The target is a DUF4250 domain-containing protein from Bacteroidales: MLPEIKGEKYMTVLPEDPMILFSFINTKLRDNYVSLDELCDDMHISKADLVAKLGSVGFEYNPQQNKFW

The starting binder is a nanobody: EVQLLESGGGEVQPGGSLRLSCAASGFTVSEYLMSWYRQAPGKQREWVSTIARDGATTYAESVKGRFTISRDNAKNTLYLQMSSLRAEDTAVYYCAALWNSKDSTDSRIYWGQGTLVTVKP

The two are predicted to dock like this:
């Protein structure tokens, strides 16, 4: 469960399940953010950690399409 | 039509071993992200292991070191080798395939019907 603190968004632990993580991030990029940097800044996620975790299962960020593939 | 058919479940003693198979049709297993999930009675479905399109493998901490995911591209089949089995490994095990579009945000997860693994106390 992602804890939510009043007035702030936090993702304190990235989901261990790569299918859930992939779906969650791509949905947010599609619907709420124009870039990965914006998503990571707003949600307080380490960009390096996110890229490494999705990269470990072969997904890479495409900035032209604003999604992982 | 995408289909996933699990087999190999059964009863086993604690500390025992079992190999699950997932025969795939309608797609090539090496082109999808392939995963195993499990669901114990009364619990939420839990991710177990994933093999990426390039062959890299990842595991949930609860099974790391005891389970090995693999695939046989010639037989279009996904495997889960389970060893050092424990009572908490008792569950219905499901094969899953993630399809995702290269050119859009579309994705879909296909599920098998499951195979029961029972680790006797």
């Amino acid at each position: 469960m992602l804890p939510e603190i009043k007035g702030e968004k936090y993702m304190t632990v990235l989901p261990e399940d790569p299918m859930i993580l992939f779906s969650f991030i791509n949905t947010k990029l599609r619907d709420n953010y124009v870039s990965l940097d914006e998503l990571c800044d707003d949600m307080h996620i380490s960009k390096a950690d996110l890229v490494a975790k999705l990269g470990s299962v072969g997904f890479e960020y495409n900035p032209q399409q604003n999604k992982f593939w | 039509e995408v289909q996933l058919l699990e087999s190999g479940g059964g009863e086993v003693q604690p500390g025992g071993s079992l190999r699950l198979s997932c025969a795939a049709s309608g797609f090539t297993v090496s082109e999808y992200l392939m995963s195993w999930y499990r669901q114990a009675p009364g619990k939420q479905r839990e991710w177990v292991s994933t093999i990426a399109r390039d062959g890299a493998t990842t595991y949930a901490e609860s099974v790391k070191g005891r389970f090995t995911i693999s695939r046989d591209n010639a037989k279009n089949t996904l495997y889960l080798q389970m060893s050092s089995l424990r009572a908490e490994d008792t569950a219905v095990y499901y094969c899953a395939a993630l399809w995702n579009s290269k050119d859009s945000t579309d994705s879909r997860i296909y599920w098998g019907q499951g195979t029961l693994v029972t680790v006797k106390p």

The site centres on a hydrophobic patch of target residues Pro18, Met19, Phe22, Val57, Phe59 and Trp69. The binder's framework meets target Glu16 and Asp17, while its CDR3 loop makes backbone hydrogen bonds with target Gln65 and Lys67. Numbering is sequential along each chain, not by an antibody scheme.

All structures and changes in binding here are computed, not measured. Each variant is made from the running best and replaces it only if predicted to be better.

Say we engineered Arg53Gln into the binder. Gain, loss, or no real change in binding?

Prediction: Loss. In CDR2, Arg53 only grazes target Gly58, Phe59 and Trp69, yet with glutamine the binder cannot be placed reliably. Such faint contacts do not explain the loss.

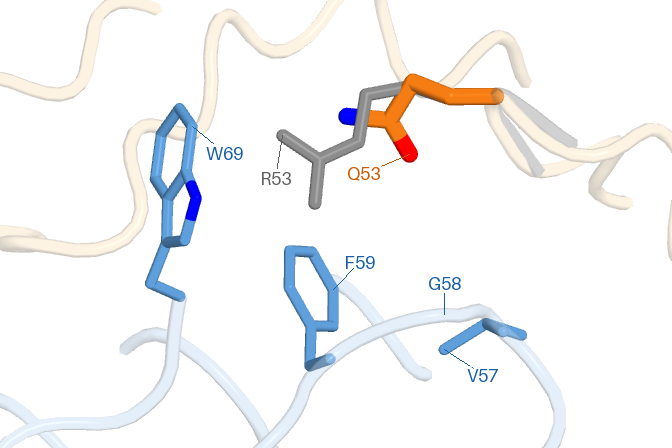
Arg53Gln overlaid on the earlier pose, with the old side chain gray, the new one orange, and target Gly58, Phe59 and Trp69 blue. Each close-up shows one of several predicted models, with close polar atoms joined by dashes; only those that persist from model to model count as bonds in the text.

What's the binding outcome of Arg53Tyr/Lys102Tyr/Ser104Val?

Prediction: A reduction. In CDR3, Lys102 lies against target Trp69, and both it and Ser104 make backbone hydrogen bonds with target Lys67. The variant trades three polar side chains for more hydrophobic ones, but yields no dependable model to show which matters.

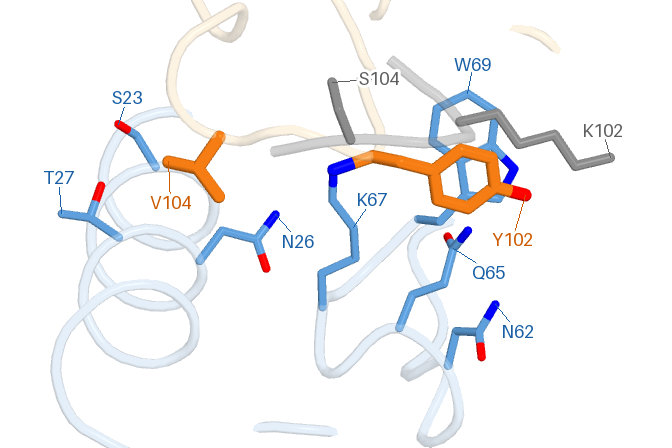
Lys102Tyr and Ser104Val near target Gln65, Lys67 and Trp69.

If Ser35Arg/Ala56Leu/Ser101Gly went into the binder, would the complex be more or less stable?

Prediction: Less stable. Binder Ser35 and Ala56 skim target Met19 and Ser56, respectively, and Ser101 has a backbone bond to target Lys67. The new arrangement is uncertain; arginine may crowd the hydrophobic patch, or glycine may loosen CDR3.

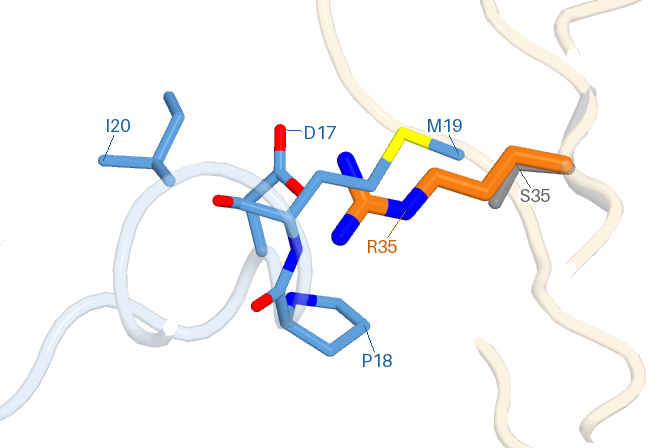
Ser35Arg overlaid on the earlier pose, near target Asp17, Pro18 and Met19.

Is Thr50Gln/Ser101Thr/Ser104Lys likely to strengthen binding?

Prediction: No, it probably weakens it. Thr50 in CDR2 rests on target Pro18 and Val57, where a longer polar side chain may fit poorly. Binder Lys104 could also repel target Lys67. Without a trustworthy structure, both remain guesses.

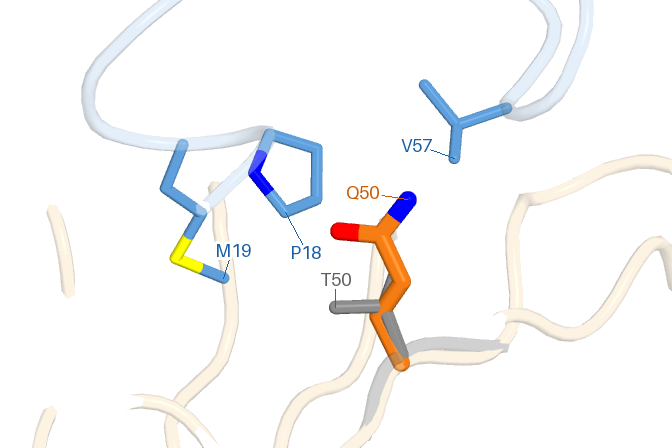
Thr50Gln overlaid on the earlier pose, near target Pro18, Met19 and Val57.

Is this binder improved by Ala52Leu/Leu98Trp/Ser104Gln?

Prediction: It appears not; binding worsens. Binder Ala52 touches target Val57, and binder Leu98 sits against target Met19 and Phe59. The variant finds no convincing fit, perhaps because these spots lack room for much larger side chains.

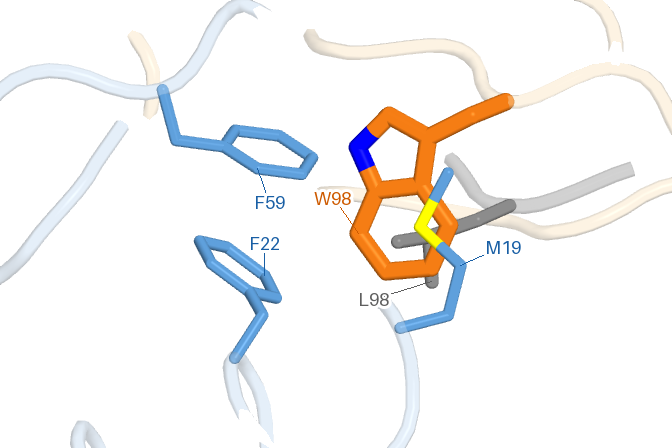
Leu98Trp with target Met19, Phe22 and Phe59.

Say we introduced Thr105Asp. Gain, loss, or no real change?

Prediction: No real change. Either CDR3 residue leans on target Arg30. Aspartate offers an opposite charge, but no salt bridge appears, and the starting design remains the running best.

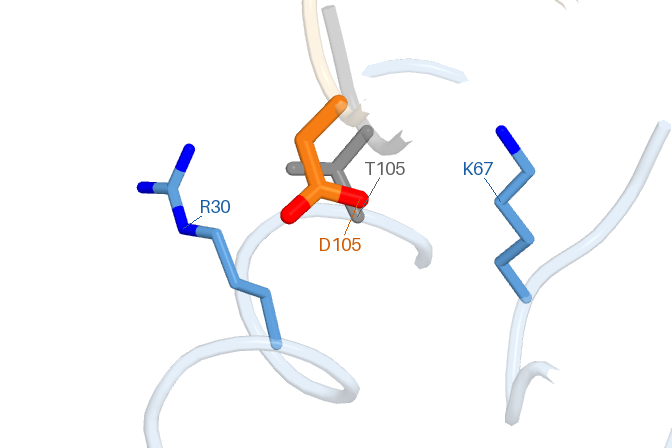
Thr105Asp with target Arg30 and Lys67.

What does Leu33Trp/Asn100Val/Lys102Ile do to binding?

Prediction: It reduces it. Leu33 in CDR1 covers target Val57 and Phe59, while binder Asn100 and Lys102 both meet target Trp69. Tryptophan may be too bulky, but the modelled complex is too uncertain to single out a substitution.

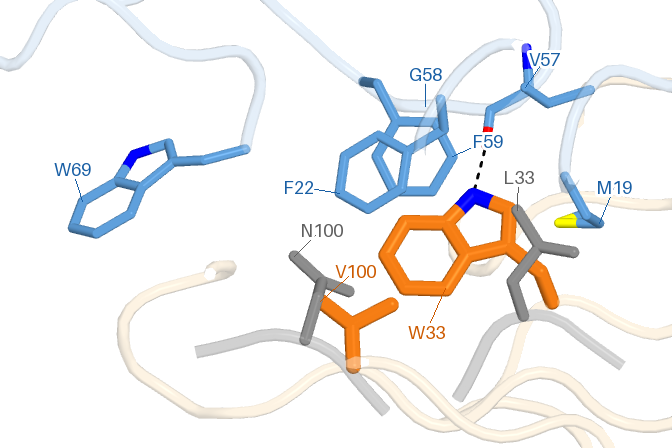
Leu33Trp and Asn100Val with target Phe22, Val57, Phe59 and Trp69.

With Leu98Glu/Asn100Leu/Thr105Asp, would the complex be more or less stable?

Prediction: Less stable. No clear binding arrangement emerges. Glutamate puts a charge where binder Leu98 meets target Met19 and Phe59, and burying it is plausibly costly, although Asn100Leu may contribute too.

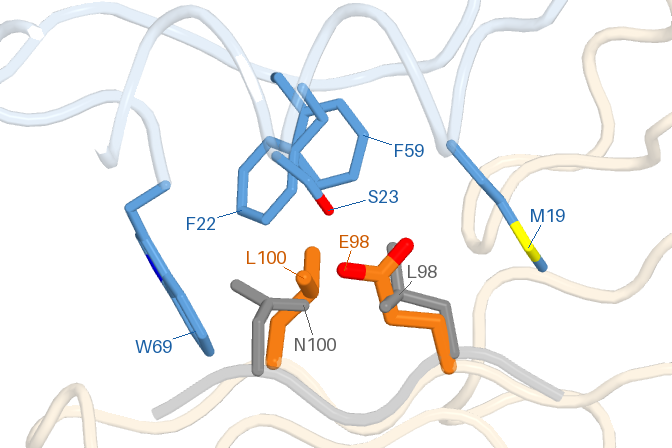
Leu98Glu and Asn100Leu overlaid on the earlier pose, near target Met19, Phe22, Phe59 and Trp69.

Is Ala96Gly likely to strengthen binding?

Prediction: No, probably neutral. At the base of CDR3, both alanine and glycine only brush target Met19, so the methyl group seems to matter little here. Alanine stays.

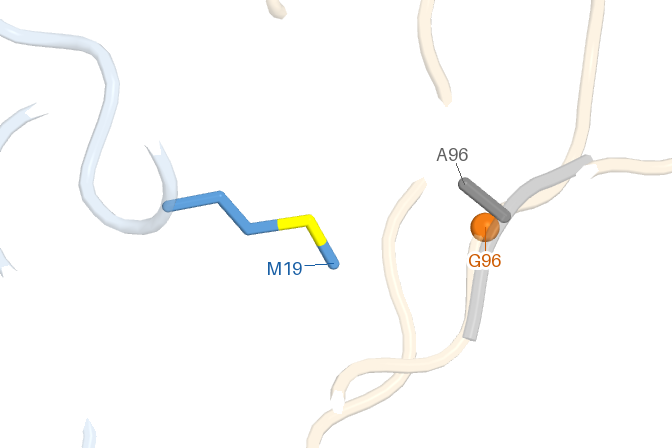
Ala96Gly beside target Met19.

Is the binder improved by Asn100Val?

Prediction: It appears so. Valine keeps this CDR3 position's contacts with target Phe22 and Trp69 and adds target Phe59, which binder Arg53 now also rests on. A compact nonpolar side chain probably suits these aromatic rings better than an amide does. Earlier part of a losing trio, Val100 now enters the running best.

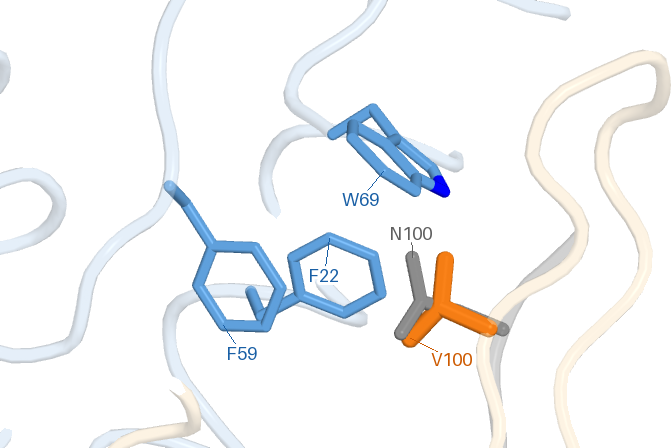
Asn100Val among target Phe22, Phe59 and Trp69.

Say we engineered in Tyr32Leu/Thr105Asp/Ser107Trp. Gain, loss, or no real change?

Prediction: A large gain. In CDR3, Ser107 hardly reaches target Phe22, whereas tryptophan spreads over the target's helical Phe22, Ser23, Asn26 and Thr27 and hydrogen-bonds to Ser23. Binder position 32 has no lasting contact either way, and 105 stays on target Arg30. Elsewhere, binder Leu98 picks up target Phe59, and binder Glu61 loses its backbone bond to target Glu16.

Covering more of the helix is a plausible explanation, but Ser107Trp is not tested alone. All three substitutions are carried forward.

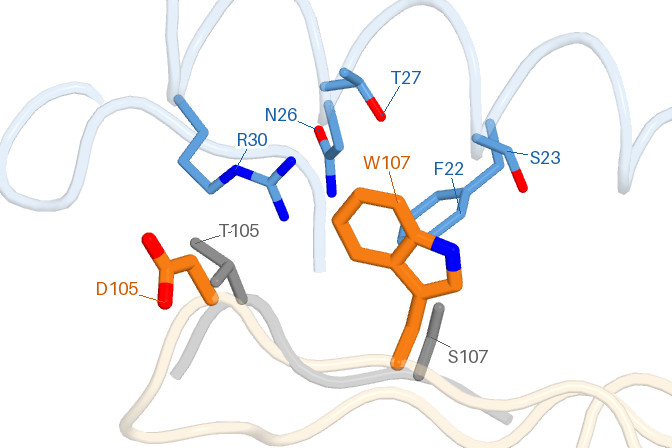
Ser107Trp and Thr105Asp with target Phe22, Ser23, Asn26, Thr27 and Arg30.

What's the binding outcome of Leu98Tyr?

Prediction: A large reduction. Leucine in CDR3 touches target Met19, Phe22 and Phe59; tyrosine keeps only Met19. Binder Tyr37 and Ala96 also part from target Met19, and binder Arg53 from target Phe59. The larger, rigid ring seems to disturb the core, and new contacts with target Ser56 and Glu16 do not compensate.

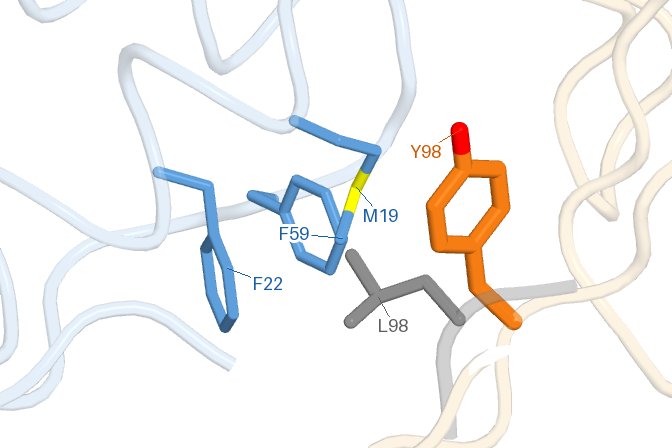
Leu98Tyr with target Met19, Phe22 and Phe59.

If Lys102Tyr/Asp103Met/Trp107Tyr went in, would the complex be more or less stable?

Prediction: Much less stable. Binder Tyr107 still touches target Phe22 and Ser23, but gives up Asn26, Thr27 and the Ser23 hydrogen bond. Binder position 102 keeps its contacts and 103 stays marginal, while Val100 loses a backbone bond to target Trp69. The smaller ring may cover too little helix, though its effect is not isolated.

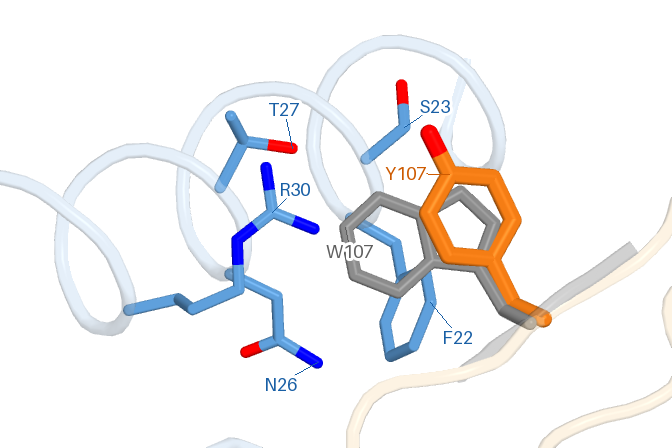
Trp107Tyr with target Phe22, Ser23, Asn26 and Thr27.

Is Leu33Ile/Tyr59Arg/Leu98Gly likely to strengthen binding?

Prediction: No, it probably weakens it greatly. Both binder leucines contact target Met19 and Phe59, whereas binder Tyr59 has no regular partner. The variant cannot be positioned with confidence. Glycine may leave a hole in the core, and isoleucine's branching may fit differently.

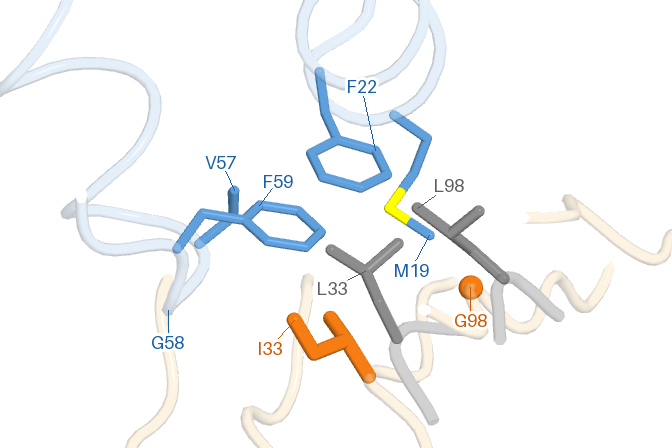
Leu33Ile and Leu98Gly with target Met19, Phe22, Val57 and Phe59.

Is the binder improved by Ala52Ser?

Prediction: It appears so. Serine adds a hydroxyl with little bulk, and this CDR2 position touches target Val57 as before. The contacts do not explain the gain, but Ser52 joins the running best.

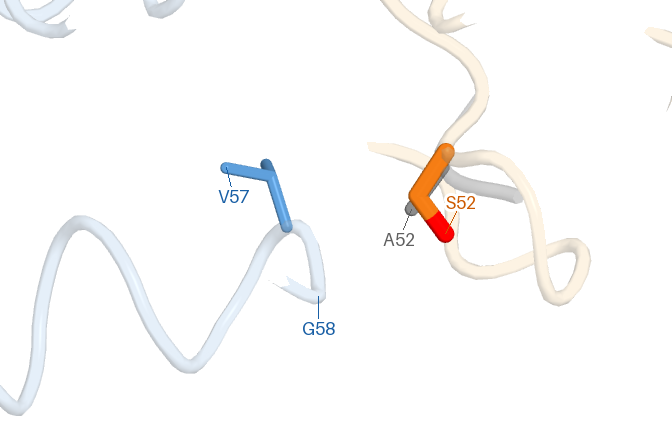
Ala52Ser beside target Val57 and Gly58.

Say we introduced Ser101Trp. Gain, loss, or no real change?

Prediction: Loss. Tryptophan keeps the backbone bond to target Lys67 but adds no contact, and neighbouring binder Val100 loses its backbone bond to target Trp69. The extra bulk may shift CDR3 along the target's strand.

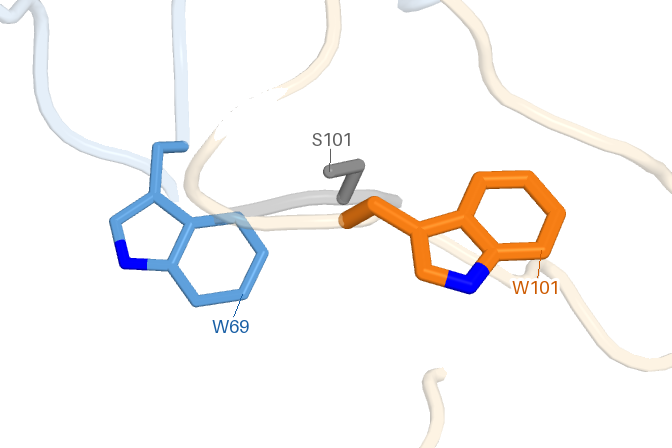
Ser101Trp near target Trp69.

What's the binding outcome of Thr50Ser/Ser52Asp/Arg53Lys?

Prediction: A large reduction. Binder Asp52 gains a hydrogen bond to the backbone of target Gly58, but binder Lys53 loses arginine's bond to that backbone and its contact with target Phe59. Binder Ser50 scarcely reaches target Pro18. Binder Leu33 also leaves target Met19, and binder Val100 loses its bond to target Trp69. The new bond apparently cannot repay these losses.

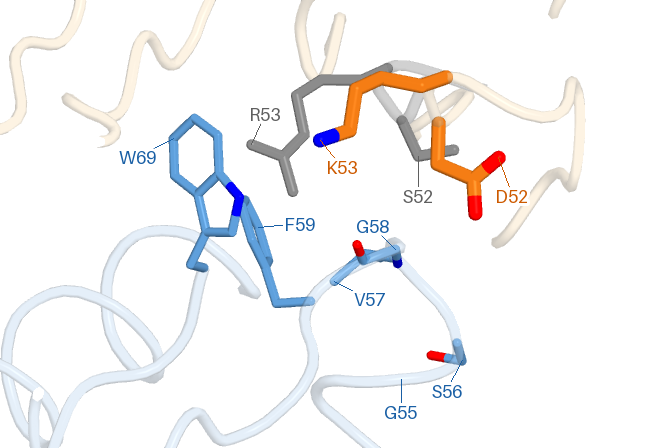
Ser52Asp and Arg53Lys with target Val57, Gly58, Phe59 and Trp69.

The best design overall, predicted to bind far better than the start, carries Tyr32Leu/Ala52Ser/Asn100Val/Thr105Asp/Ser107Trp: EVQLLESGGGEVQPGGSLRLSCAASGFTVSELLMSWYRQAPGKQREWVSTISRDGATTYAESVKGRFTISRDNAKNTLYLQMSSLRAEDTAVYYCAALWVSKDSDDWRIYWGQGTLVTVKP

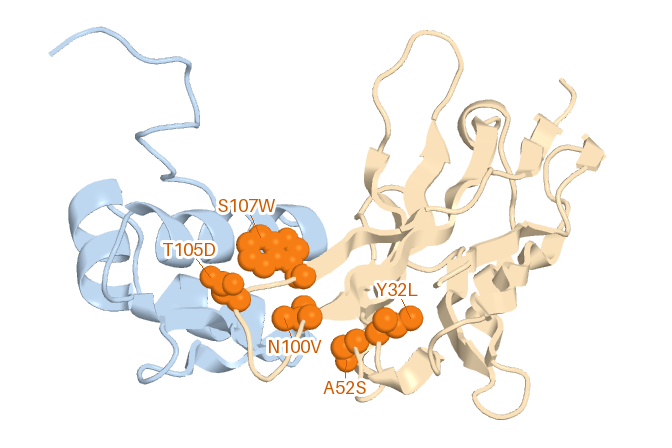
The final complex, with the target pale blue, the binder pale orange, and side chains that differ from the start as orange spheres.

What does this target want from a binder? The predictions favor moderately sized aliphatic side chains on its hydrophobic patch, supplied by binder Leu33, Leu98 and Val100. The favored design also lays a broad ring, Trp107, across the target helix, and in CDR2 has Thr50, a small Ser52 and a far-reaching Arg53. Around these, framework Tyr37 and Trp47 cover target residues 16 to 19, and binder positions 100 to 102 and 104 supply backbone hydrogen bonds.

The predictions argue against tyrosine at binder position 98, tryptophan at 101 and glutamine at 53. Less directly, because the evidence comes from combined substitutions, they also discourage other replacements of Leu98 or Arg53, changes to Leu33 or Thr50, and a smaller ring at 107.